Recognition of a polymerase beta nucleotidyltransferase domain by a minibinder

The surface that the binder covers combines a largely hydrophobic helix face, a short strand and a neighbouring stretch rich in charged side chains. It belongs to a polymerase beta nucleotidyltransferase domain-containing protein from Candidatus Nomurabacteria. The 86-residue minibinder meets it with helices 3 and 4 and the loop between them.

Target sequence: MSEELKTIKEKATQVLAKYPVTYAGVFGSFARGEESKESDVDIMIRLVPEHTFSLFDLVGLQSELAENIGRKVDLFTEKGVDKYIRKYVIRDLHPIYSR

Starting binder: GPSLKEMVEELLKKNKDDPDHREIAEQLLEAVDNEPSRESLEKIEEKIYKIEEEEGDGEDLFELLAILKALAMKLLKREEEEEEEQ

Co-folded model of the target and the binder:
């Protein structure tokens, strides 16, 4: 695990612990160790079952994560990931948070 | 890089022969040019997921979702700025 990914995990945990999130994983360039200075952090989350989580809850959490991590964040629920690429996302997923 | 309006206009061209995707892109274009409500953006999101469930043209739908998220971020930031000015 890269030093930056460890920092991302620490910073993300501080934010995610306040929300009804049961799991979060990093995918994309950060999960593969291919990130650059300009790379967004791609994060997929799973929520407590039957919890309502609006589009605006998602973008609010995304913004808070980005502020705390210090990088742009693309935040997705599992449903919000394109179903044709979802298996590739899950394959590359690096866990950063669970409860 | 391209503006949100330019991105939506390209999606309209790509989806001209798909009435469901074209309708969503037209709604997004109107939202780019106007101030959409939270409810209207959430309704667009529901429509995108319904189409995904039925036909699964994921690349185009993913791009529509990305634009929708950008509009929601812009709306949220504007609402926060307006509250601070009062």
């Amino acid at each position: 695990m890269s030093e930056e990914l460890k920092t991302i995990k620490e910073k993300a945990t501080q934010v995610l612990a306040k929300y009804p999130v049961t799991y979060a994983g990093v995918f994309g360039s950060f999960a593969r160790g291919e990130e650059s200075k300009e790379s967004d952090v791609d994060i997929m989350i799973r929520l407590v079952p039957e919890h309502t989580f609006s589009l605006f809850d998602l973008v609010g959490l995304q913004s808070e994560l980005a502020e705390n991590i210090g990088r742009k964040v693309d935040l997705f629920t599992e449903k919000g990931v394109d179903k044709y690429i979802r298996k590739y996302v899950i394959r590359d997923l690096h866990p950063i948070y669970s409860r | 890089g391209p503006s949100l309006k330019e991105m939506v206009e390209e999606l309209l061209k790509k989806n001209k022969d798909d009435p469901d995707h074209r309708e969503i892109a037209e709604q997004l274009l109107e939202a780019v040019d106007n101030e959409p409500s939270r409810e209207s953006l959430e309704k667009i999101e529901e429509k995108i997921y319904k189409i995904e469930e039925e036909e699964g043209d994921g690349e185009d739908l993913f791009e529509l979702l990305a634009i929708l998220k950008a509009l929601a971020m812009k709306l949220l930031k504007r609402e926060e700025e307006e509250e601070e000015e009062q």

The structures and effects on binding described here are a prediction model's presumably sensible estimates, and none has been measured. Every mutation is in the binder, and each trial is compared with its parent, the best design so far.

1. The mutations are L to E at position 41, which in helix 3 touches target F56, and F to Y at position 62, which in helix 4 touches target F76 and D82. Predicted binding is essentially unchanged. The binder shifts, its E41 still meeting target F56 and its Y62 lying along target G80 through K83, so gains may offset losses. The parent stays.

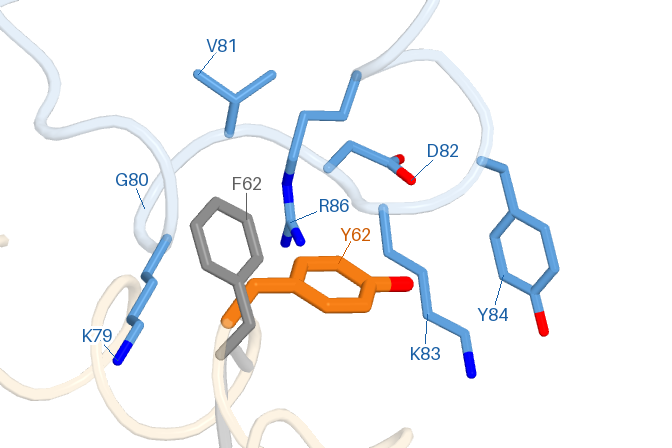
F to Y at position 62, with the old side chain gray, the new one orange, and target residues including G80 through K83 blue. Throughout, dashed lines are the polar contacts of just the one model drawn; the text goes by what most predictions agree on, which may be fewer bonds.

2. L to F at position 41, against target F56, accompanies E to R at position 59, a loop residue grazing target D82. The variant ranks about level and is dropped. The new ring also reaches target L55, but binder A72 loses that residue, suggesting an even trade. The arginine only brushes target K83.

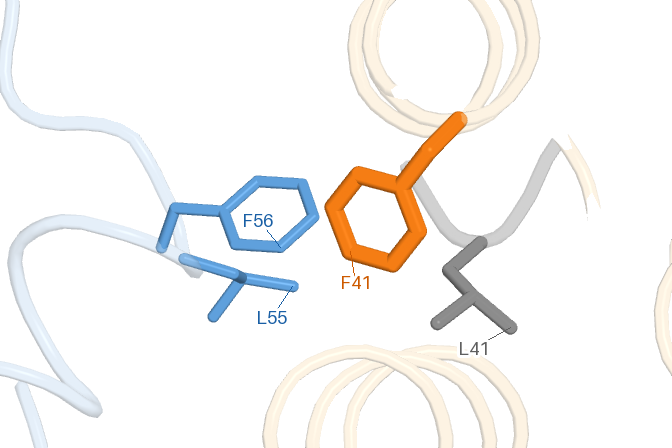
L to F at position 41, beside target L55 and F56.

3. Helix 4 receives A to D at position 72, nestled among target L55, F56 and V59, and M to R at position 73, resting on target V59. Predicted binding is greatly reduced, and the pair is discarded. The binder cannot be placed reliably. Burying charge against hydrophobic side chains is probably costly, though neither mutation is isolated.

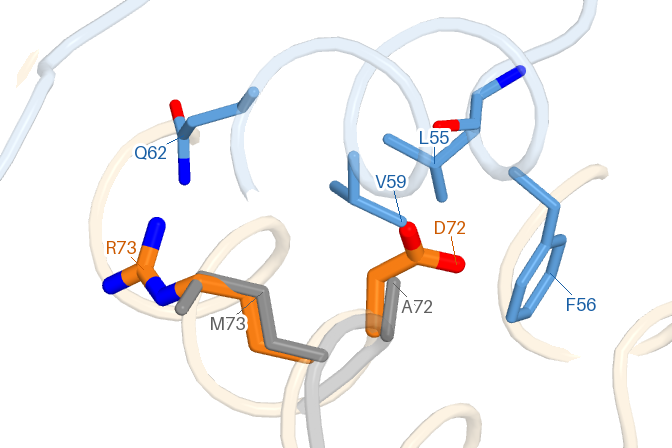
A to D at position 72 and M to R at position 73, with target L55, F56, V59 and Q62.

4. G to A at position 58, a loop residue skimming target D82 and Y84, joins F to V at position 62, which contacts target F76 and D82. The ranking hardly moves, so the parent remains. Alanine finds no lasting partner and valine keeps only target D82, implying that the ring is dispensable in this setting.

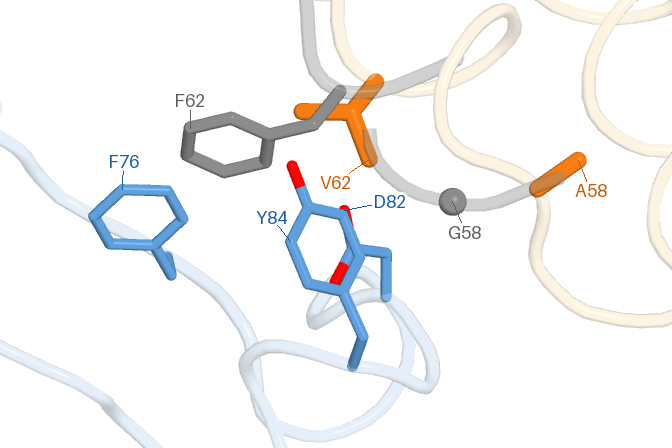
G to A at position 58 and F to V at position 62, with target F76, D82 and Y84.

5. D to L at position 57 replaces a loop residue that brushes target Y84. Predicted binding stays about the same, and the mutation is dropped. Leucine touches target D82 and forms a backbone hydrogen bond with it, while binder F62 loses that partner, perhaps cancelling any benefit.

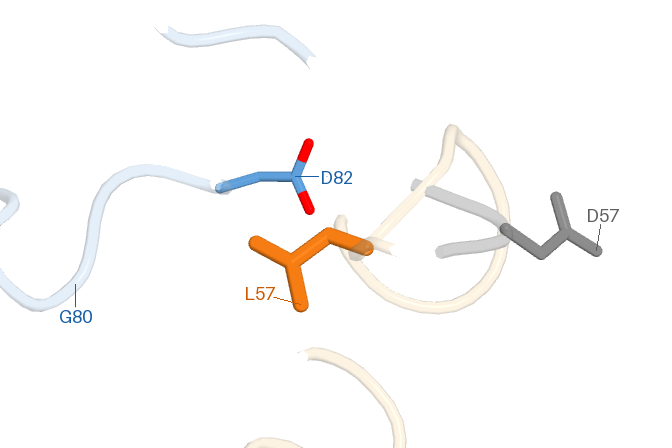
D to L at position 57, near target G80 and D82.

6. R to K at position 38, in helix 3 against target F56, comes with F to L at position 62, against target F76 and D82. The variant is expected to be a weaker binder and is set aside. Lysine retains target F56, and leucine only target D82. Valine lost the same contact harmlessly in trial 4, so the contacts leave this decline unexplained.

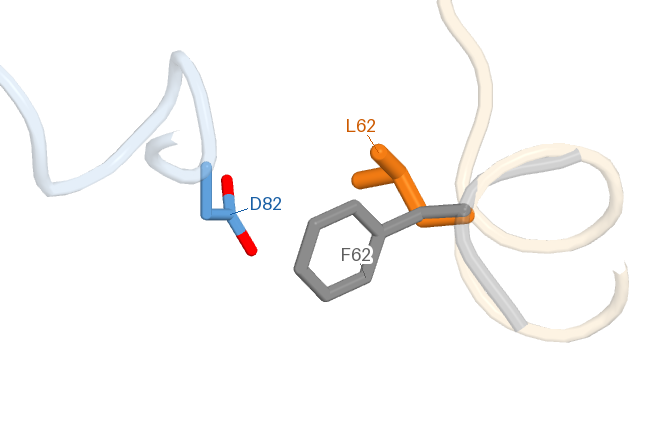
F to L at position 62, beside target D82.

7. G to H at position 58 adds a side chain where the loop grazes target D82 and Y84. The design ranks alongside the parent, which is retained. Histidine only skims target K83, probably too lightly to matter, and a new salt bridge from binder K69 to target D74 brings no net gain.

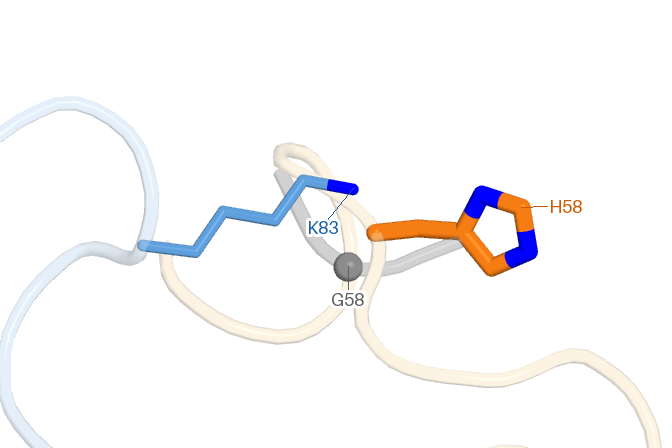
G to H at position 58, near target K83.

8. This trial combines E to A at position 52, a helix 3 residue salt-bridged to target R86, with A to S at position 72, against target L55, F56 and V59. It ranks far worse and is discarded. No dependable binding arrangement emerges. The missing salt bridge, a hydroxyl in hydrophobic surroundings, or both could be responsible.

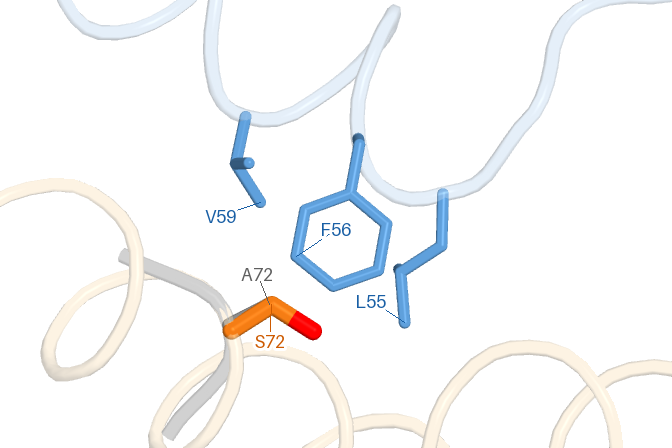
A to S at position 72, with target L55, F56 and V59.

9. M to K at position 73 alters a contact with target V59. Predicted binding is effectively unchanged, and methionine stays. The binder shifts, but lysine still lies against target V59, plausibly using its hydrocarbon stem while its charge remains in water.

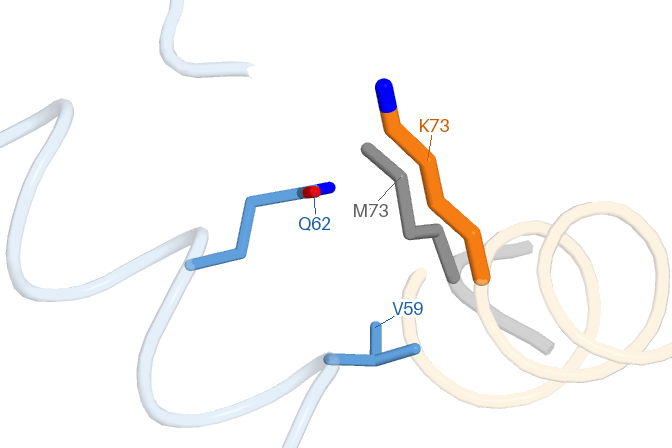
M to K at position 73, near target V59 and Q62.

10. F to Y at position 62, beside target F76 and D82, is now made alone. It ranks about the same and is not adopted. Tyrosine keeps target F76 but gives up target D82, and its hydroxyl appears to be accommodated without advantage.

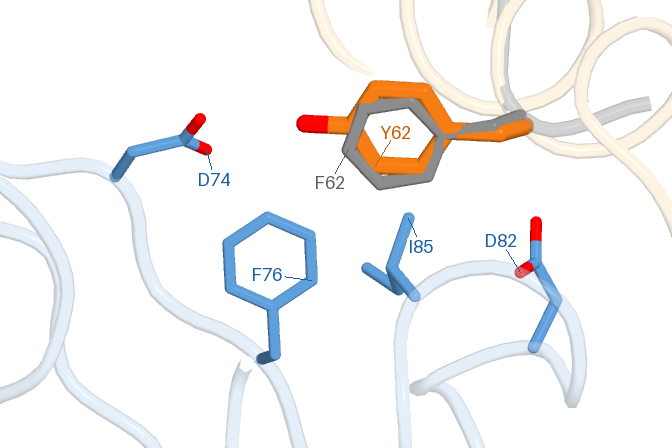
F to Y at position 62, with target D74, F76, D82 and I85.

11. R to Y at position 38, on target F56, is paired with K to H at position 69, a helix 4 residue that hydrogen-bonds to target Q62 and the backbone of target L75. Predicted binding is sharply reduced, and the parent stands. The binder's placement becomes uncertain. Histidine may be too short to reach lysine's partners, although the tyrosine could also contribute.

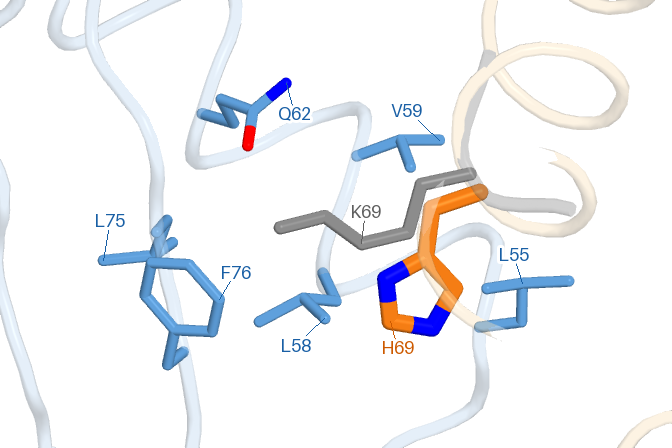
K to H at position 69, with target residues including L55, Q62 and L75.

12. L to R at position 65 changes a helix 4 residue that grazes target G80. The variant is expected to be a stronger binder and becomes the parent. Arginine also only grazes target G80, while binder F62 gains target I85 and binder K69 forms a salt bridge with target D74. That bridge appeared without benefit in trials 7 and 10, so it is unlikely to be the whole explanation.

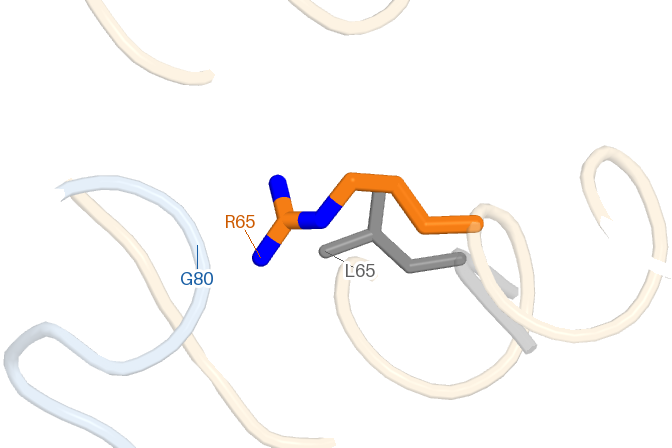
L to R at position 65, near target G80.

13. F to L at position 62, now touching target F76, Y84 and I85, accompanies A to L at position 72, against target L55, F56 and V59. The pair ranks far worse and is dropped. Binder L62 meets only target D82. Binder L72 keeps alanine's partners, but the binder shifts and its L41 and L75 leave target F56. Extra bulk at 72 may wedge the surfaces apart, though either mutation could contribute.

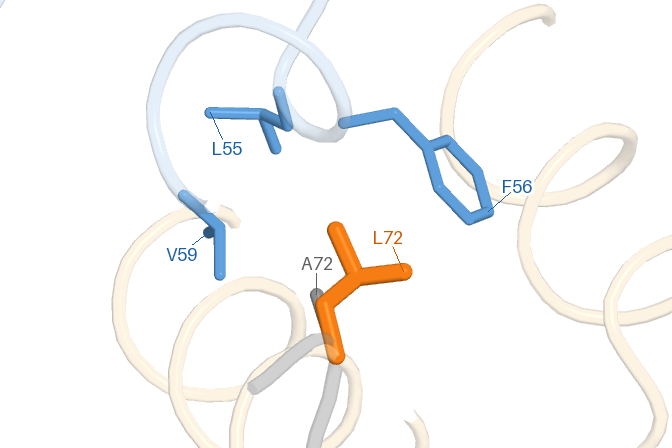
A to L at position 72, with target L55, F56 and V59.

14. E to S at position 55 affects a helix 3 residue with no persistent target contact. Predicted binding is about the same, leaving the parent in place. Serine merely brushes target K83, consistent with a peripheral position.

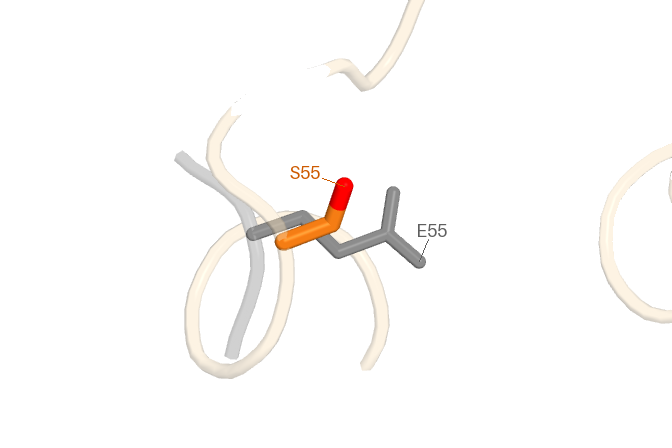
E to S at position 55, with no target residue near enough to show.

15. E to M at position 59, now resting on target Y84, joins L to K at position 76, in helix 4 against target V59. A much weaker binder is expected, and neither is kept. Both new side chains only skim those partners, and binder A72 loses target V59. Looser packing at either site may account for the decline.

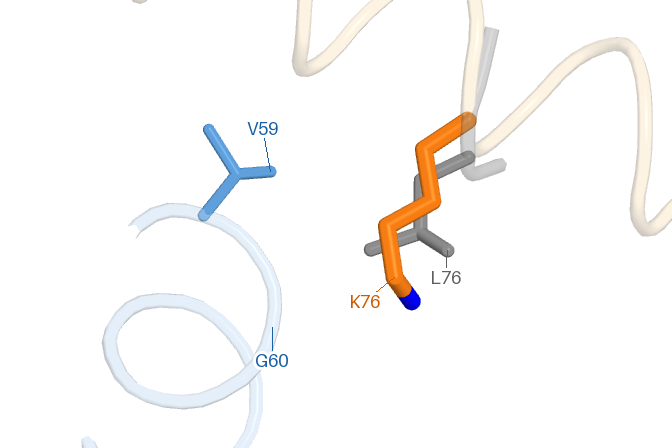
L to K at position 76, near target V59 and G60.

16. E to A at position 59 trims the loop side chain lying on target Y84. Predicted binding is improved, and the mutation is carried forward. Binder D57, G58 and A59 gain backbone hydrogen bonds to target K83, while binder D60 takes up target Y84. A small side chain may let the loop settle closer.

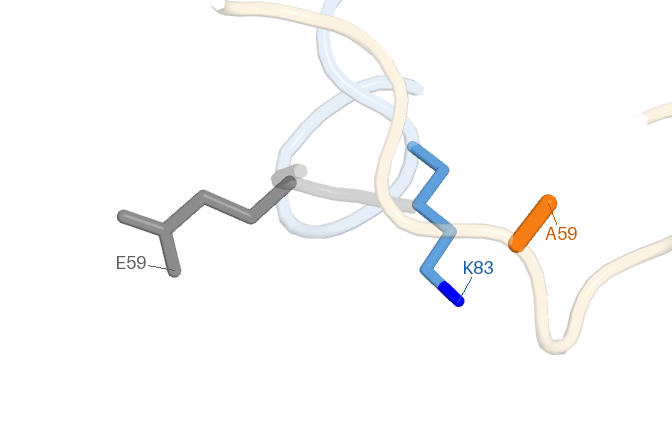
E to A at position 59, beside target K83.

17. L to V at position 41, on target F56, is combined with G to E at position 58, whose backbone bonds to target K83. The design ranks better and becomes the parent. Both contacts persist, although binder D57 and A59 lose their bonds to target K83. Binder K69 gains target L55 and binder L76 gains target F56, suggesting closer hydrophobic packing that cannot be credited to either mutation alone.

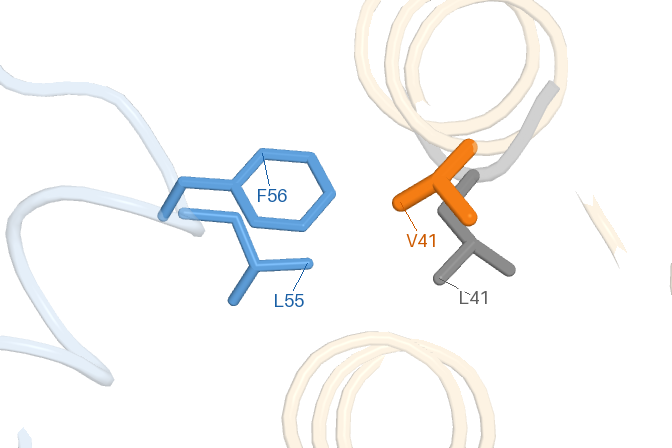
L to V at position 41, with target L55 and F56.

18. F to M at position 62 replaces a ring that now rests on target D82. Predicted binding is greatly reduced, so phenylalanine stays. Methionine only grazes target I85, and binder E58 loses its backbone bond to target K83. The ring may support this parent's altered loop, even though valine was tolerated beside an earlier one.

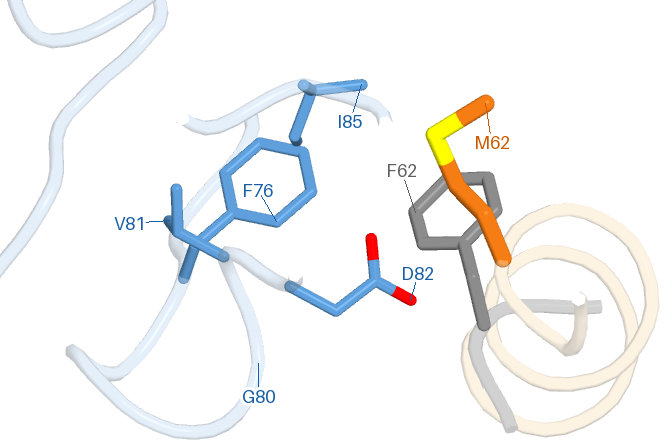
F to M at position 62, with target F76, G80, V81, D82 and I85.

The best design comes from trial 17 and carries V41, E58, A59 and R65. It ranks far better than the start, and its interface is predicted with confidence.

Final binder: GPSLKEMVEELLKKNKDDPDHREIAEQLLEAVDNEPSRESVEKIEEKIYKIEEEEGDEADLFELRAILKALAMKLLKREEEEEEEQ

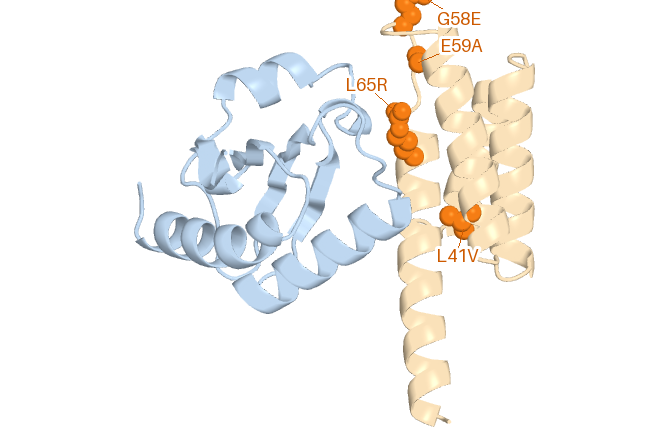
The final complex, with the target pale blue, the binder pale orange, and side chains that differ from the start as orange spheres.

The predictions favor a close, largely nonpolar cover over target L55, F56 and V59. Binder V41, L68, A72, M73, L75 and L76 supply it, flanked by R38, E42 and E45. Position 72 seems to need a small nonpolar side chain, since every replacement ranks far worse, though always alongside another mutation. Positions 41 and 73 accept more variety.

On the polar side, the predictions favor long, positively charged donors. In the final model, binder K69 reaches target Q62, D74 and the L75 backbone, and binder R65 bonds to the backbone of target K79. They also favor alanine at binder position 59, a loop backbone able to bond to target K83, and phenylalanine at position 62 beside that loop. The changes to avoid are methionine at 62 and, on the less certain evidence of paired mutations, bulk or polarity at 72, leucine at 62, histidine at 69 and lysine at 76.